# Editing a minibinder against a bacterial HEPN-domain protein

The target is a bacterial RiboL-PSP-HEPN domain-containing protein.

Target sequence: MTTSAATLIDRVYSEQKELIAFLLHQGQISYSQTVDAFLSKTLLLSSASYFESRIANEISDFASNVSNSNEALVSLIRNKAIERQYHTYFSWREGDRSANPFFAMFGTSLKDSAKKDLKDTELSLAASAFLELGELRNLLVHENFASFPLDKTADEIYSLYTRALRFVSYIEGKLNRQALEPAGTTA

Starting binder: RRRRFEDFSDSERLVFRADVSSVRELFDVTNGSPSEFFELAREEFRSLGGDDDDFREVVDEALRR

Predicted structure:
């Protein structure tokens, strides 16, 4: 039996929302607030980790595909471009959010192509949601975890997650297509 | 007031056990940080009035299968 991470995120959200509603109907206001606060941080942390894993795997797969599984090169990429590097892939801060650093890692041509794609409103909103989730996760982890005032409800976090999924899928599709590009003449 | 988990009501124990079990599976599948999971579970336990001395044994029991 295989349960995808996206399916489990959806299930946990749905089940916990039902628990919140049940507690409210029982007059258990304080417990319902406890579950809601727990759910919002749960979704934030798990969604961010899920996206990090997908992007890391996509970079590794890209390197393997274009090098015909050259173990030494894939290992070099993992050790120098993947391990402990995720926080550098994007500009996360409000007012300075950008996916440009990520695409620039693959060269100017891919960066310019992605910049053109991001003129599409729906994709731009997906990228913004992805970057906001990442910033919120960074704040939660770097502040006093227990006292960080995550002022987004579980519903708001889930909405950001759903939109951000489109951007992660876009990244994967972009790199998969790039891996299929014909090699130039001898480099 | 800080309490032992054995002194929680049935509803309180149900809420905590259900949340911990579901979230652990989610963190495993999403490659989430174990330390972040435990900090989140500890926060919920405290908000239900749990005693920190009791926390780890309670979480370990809740995760049994």
């Amino acid at each position: 039996m295989t349960t995808s991470a996206a399916t489990l995120i959806d299930r946990v959200y749905s089940e916990q929302k039902e628990l919140i509603a049940f507690l409210l109907h029982q007059g258990q206001i304080s417990y319902s607030q406890t579950v809601d606060a727990f759910l919002s941080k749960t979704l934030l942390l798990s969604s961010a980790s899920y996206f990090e894993s997908r992007i890391a795997n996509e970079i590794s797969d890209f390197a393997s595909n274009v090098s015909n599984s050259n173990e030494a090169l894939v290992s070099l990429i993992r050790n120098k471009a993947i391990e402990r590097q995720y926080h550098t892939y994007f500009s996360w801060r409000e007012g300075d959010r950008s996916a440009n650093p990520f695409f620039a890692m693959f060269g100017t041509s891919l960066k310019d192509s992605a910049k053109k794609d991001l003129k599409d409103t729906e994709l731009s909103l997906a990228a913004s949601a992805f970057l906001e989730l990442g910033e919120l996760r960074n704040l939660l982890v770097h502040e006093n975890f227990a006292s960080f005032p995550l002022d987004k409800t579980a519903d708001e976090i889930y909405s950001l997650y759903t939109r951000a999924l489109r951007f992660v899928s876009y990244i994967e599709g972009k790199l998969n297509r790039q891996a299929l590009e014909p090699a130039g003449t001898t480099a | 007031r800080r309490r032992r988990f054995e002194d929680f009501s049935d509803s309180e124990r149900l809420v905590f056990r259900a949340d911990v079990s579901s979230v652990r599976e989610l963190f495993d599948v999403t490659n989430g940080s174990p330390s972040e999971f435990f900090e989140l579970a500890r926060e919920e336990f405290r908000s239900l009035g749990g005693d920190d001395d009791d926390f780890r044994e309670v979480v370990d029991e809740a995760l049994r299968r």

All structures and binding effects here are predictions from computer-modelled interfaces, not measurements.

## 1. E36V

With E36V, predicted binding is weaker. Binder E36, in helix 2, forms a salt bridge with target R137 and lies against target L45. Valine gives up both and touches target F145 instead. Removing a negative charge near the arginine probably costs more than the new hydrophobic contact returns.

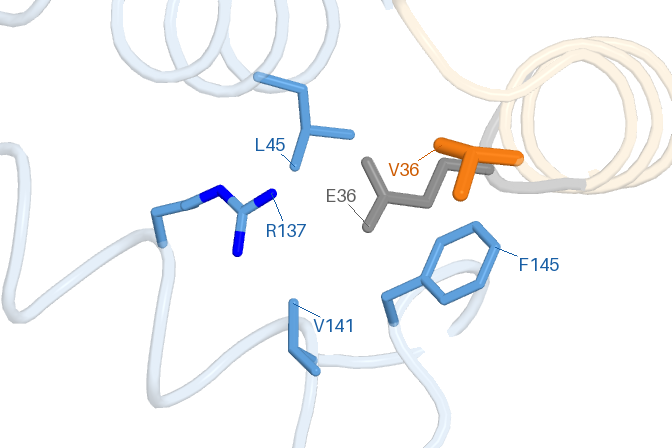
E36V near target L45, R137, V141 and F145, with the old side chain gray, the new one orange and target residues blue. Each close-up shows one of several predicted models, with close polar atoms joined by dashes; a bond that most other predictions lack is treated as absent in the text.

## 2. E43K

The E43K mutant ranks worse than the working design, which is still the starting binder. Both side chains reach from helix 2 to target A146, but glutamate also pairs with target K41. Lysine puts a positive charge beside that positive residue, likely turning attraction into repulsion.

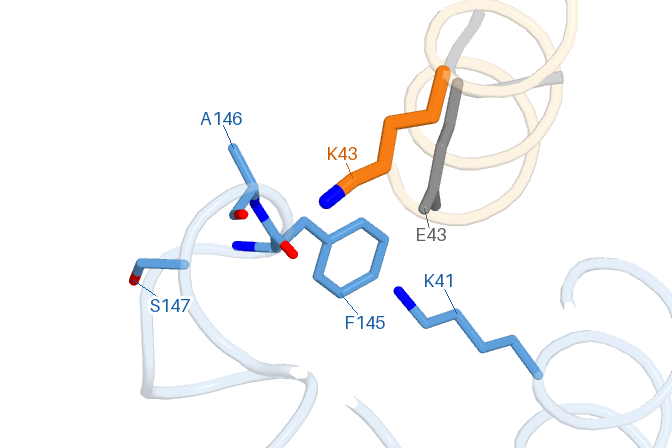
E43K with target K41, F145, A146 and S147.

## 3. S47A

S47A leaves computed binding essentially unchanged, so the serine stays. Either side chain at this helix 2 position only grazes target T34, which suggests that the hydroxyl contributes little.

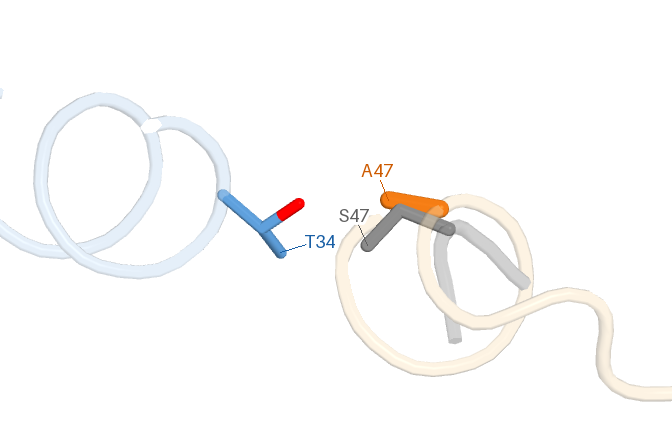
S47A beside target T34.

## 4. E39L

The modelled interaction gets stronger with E39L, and this mutant becomes the working design. Binder position 39, in helix 2, rests against target F145 before and after. A nonpolar leucine plausibly suits the aromatic ring better than a carboxylate, which prefers to stay hydrated. The gain comes even though binder E12 loses its hydrogen bond to target Y31 and binder V15 leaves target L23.

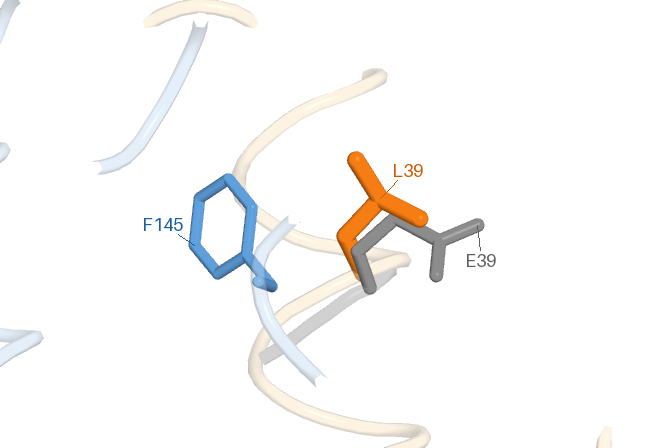
E39L beside target F145.

## 5. S22V

Computed binding goes down with S22V, and the edit is dropped. The binder's serine, in helix 1, only brushes target V12, whereas valine presses on target V12 and Q16. Binder residues 11, 12 and 15 also gain contacts, while binder T30 loses target I9. More contact is not automatically better: the branched side chain may crowd this spot and shift the helix.

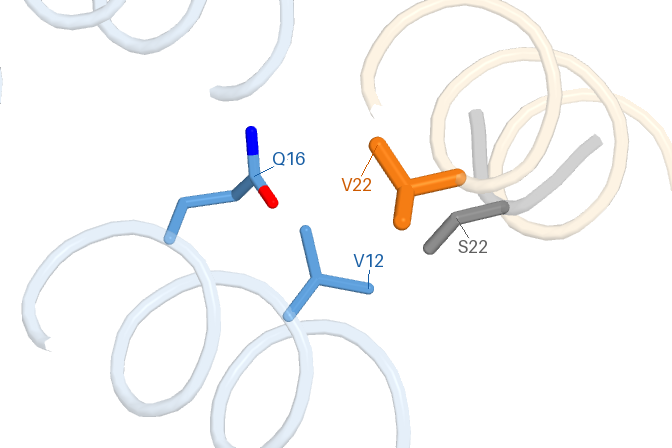
S22V with target V12 and Q16.

## 6. V23A

V23A ranks far better and is carried forward alongside E39L. The binder's valine, in helix 1, touches target F38 and T42, while alanine keeps only F38. Nearer the start of the helix, binder S11 now meets target Y31, binder E12 regains its hydrogen bond to that tyrosine, and binder L14 reaches target L19. A smaller side chain seems to let the helix settle more comfortably, although binder T30 loses touch with target I9.

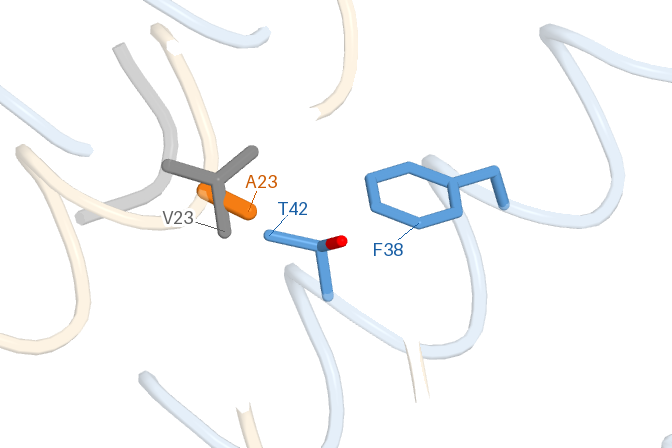
V23A with target F38 and T42.

## 7. A23L

A23L is predicted to destabilize the complex greatly, so alanine remains. Leucine keeps the contact with target F38 and restores the one with target T42, but binder D19 comes away from target V35. Both larger residues tried here reach T42, and both fare much worse than alanine, pointing to a tight space.

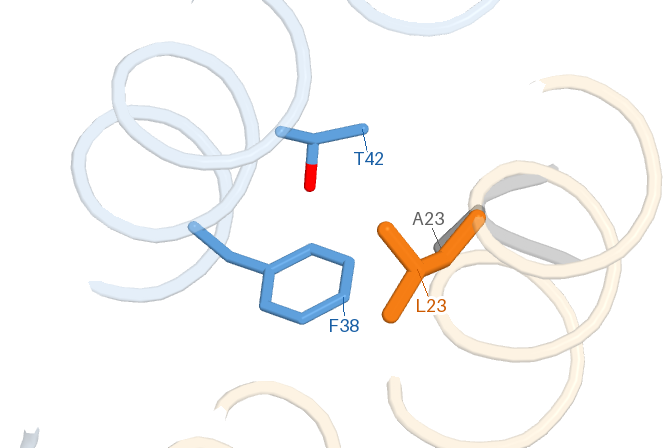
A23L with target F38 and T42.

## 8. E36D

The E36D mutant ranks about level with the working design and is not kept. In that design, binder E36 touches target F145 and pairs with target R137. The shorter aspartate retains the F145 contact but loses the salt bridge. Since valine was harmful here, a negative charge near R137 may matter more than a direct pairing.

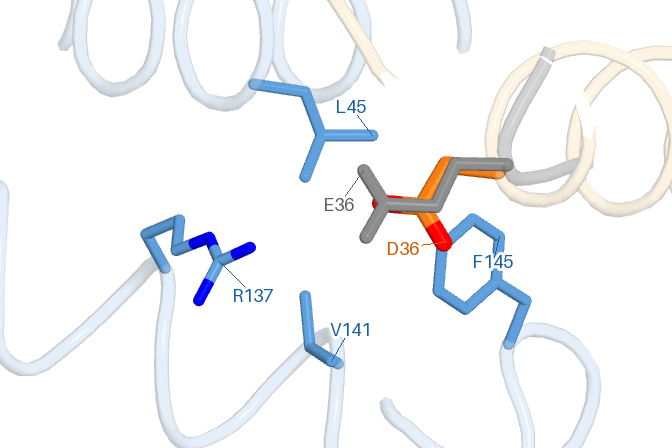
E36D among target L45, R137, V141 and F145.

## 9. L40V

Predicted binding holds steady with L40V, and leucine is retained. Both residues reach from helix 2 to target F38, K41 and T42, and valine adds target F145. Helix 1 gains some contacts and loses others. Either aliphatic side chain appears able to cover this patch.

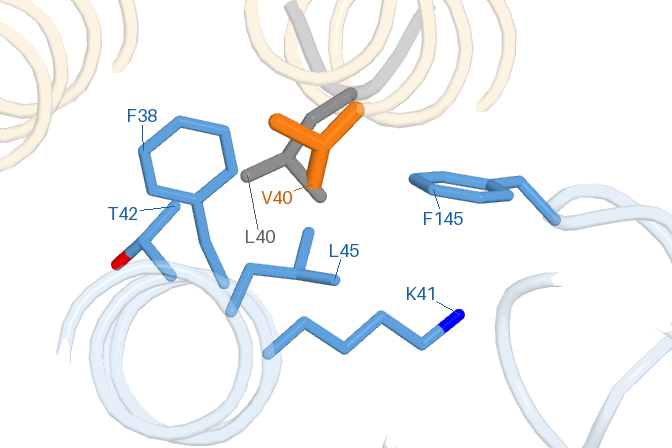
L40V with target F38, K41, T42, L45 and F145.

## 10. V29A

V29A makes no appreciable difference to the modelled interaction and is set aside. The binder's valine, late in helix 1, lies on target A5 and L8, while alanine reaches only A5. The lost contact with L8 seems dispensable.

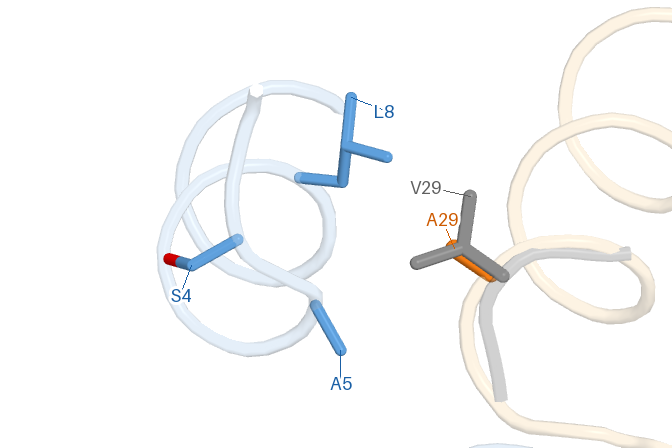
V29A near target S4, A5 and L8.

## 11. F38Y

With F38Y, the ranking stays about the same, so the working design is unchanged. This is the binder's own F38, in helix 2, and neither it nor the tyrosine makes lasting contact with the target. The added hydroxyl presumably has no partner there.

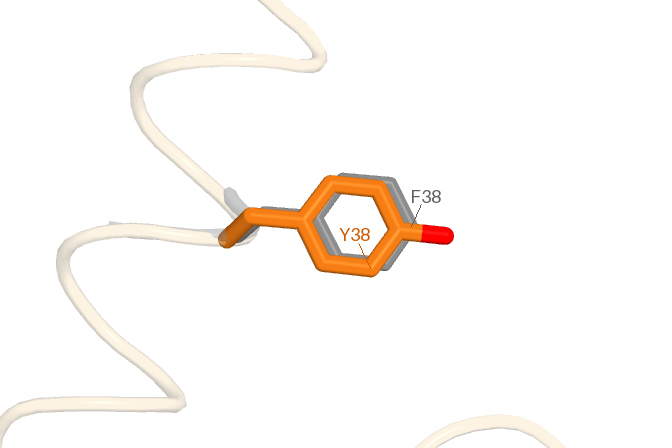
The binder's F38Y edit, with no target residue close enough to be drawn.

## 12. S22G

Computed binding is much the same with S22G, and serine stays. In the current working design, binder S22 sits against target V12 and Q16, whereas glycine only skims V12. Taken with the valine result, this suggests that the position tolerates less bulk more readily than more. The salt bridge from binder E43 to target K41 also disappears without an evident net cost.

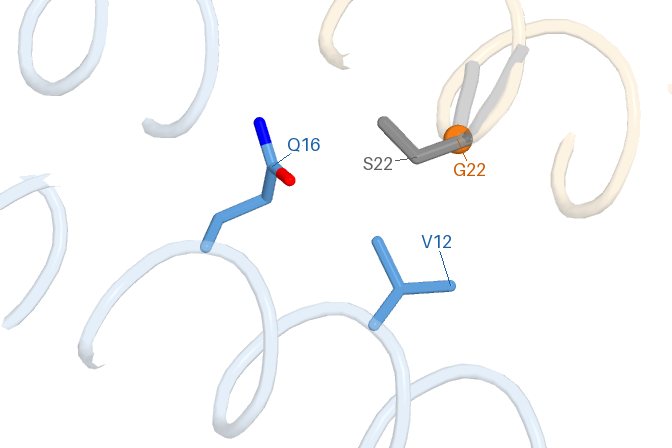
S22G with target V12 and Q16.

## 13. L48Q

Predicted binding is far weaker with L48Q, which is discarded. The binder's leucine, in helix 2, lies against the ring of target Y31. Polar glutamine leaves that ring and only grazes target T34. Binder L14 also loses target L19, and binder V15 and D19 lose target V35, despite some gains farther away. The leucine probably anchors this hydrophobic end of the interface for both helices.

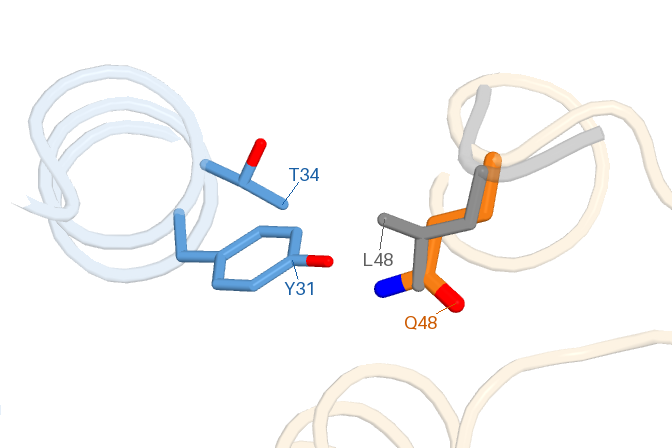
L48Q with target Y31 and T34.

## 14. L26E

L26E neither raises nor lowers computed binding noticeably, and leucine is kept. From helix 1, binder L26 contacts target L8, I9, V12 and S46. Glutamate loses L8, keeps the rest and forms a hydrogen bond with S46. That bond may offset the cost of placing a charge among nonpolar residues.

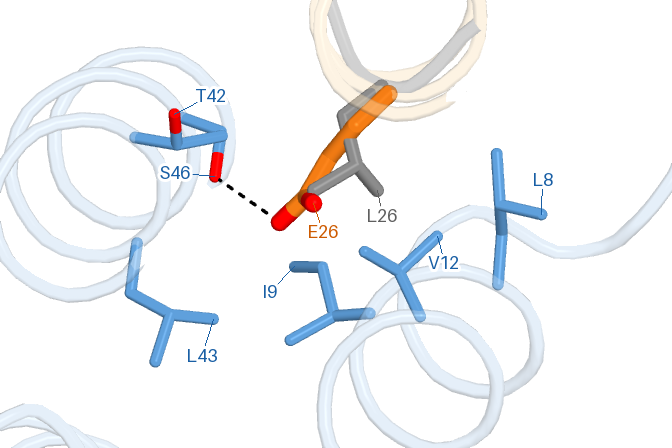
L26E among target L8, I9, V12, T42, L43 and S46.

## 15. L39V

The L39V mutant ranks about the same as the working design and does not replace it. Valine keeps the contact with target F145 and adds target A146, while binder E43 loses its salt bridge to target K41. Nonpolar character seems to count for more here than exact shape.

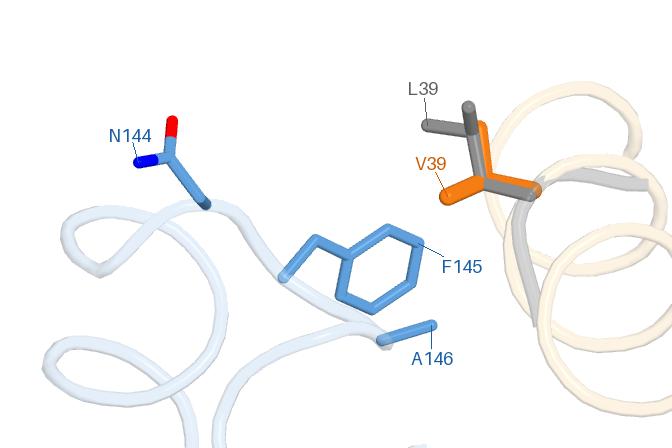
L39V with target N144, F145 and A146.

## What the predictions favor

The best design overall carries V23A and E39L. It ranks far better than the starting binder, and its interface is predicted with confidence.

Final binder: RRRRFEDFSDSERLVFRADVSSARELFDVTNGSPSEFFLLAREEFRSLGGDDDDFREVVDEALRR

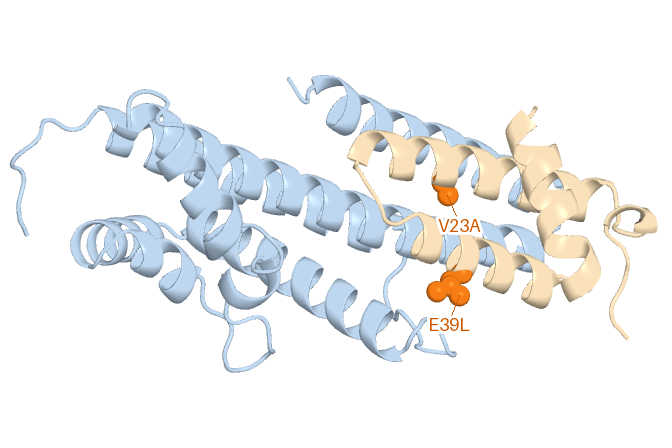
The whole final complex, with the target pale blue, the binder pale orange and the side chains that differ from the start as orange spheres.

The predictions favor a close fit along helix 1. Binder position 23, facing target F38, does best with alanine, and position 22, by target V12 and Q16, accepts serine or glycine. Binder S11, E12, L14, V15, D19, E25, F27 and T30 also line the interface, but were not edited, so their preferences are untested.

On helix 2, the models favor hydrophobic side chains against the target's aromatic rings: leucine at binder position 48 for target Y31, and leucine or valine at 39 for target F145 and at 40 for target F38. They also favor an acidic residue at binder position 36, near target R137, and glutamate over lysine at 43, near target K41. Binder positions 26, 29, 38 and 47 tolerate the substitutions tried.

For stronger predicted binding, avoid added bulk at binder positions 22 and 23, a polar replacement for L48, loss of the negative charge at 36, and a positive charge facing target K41.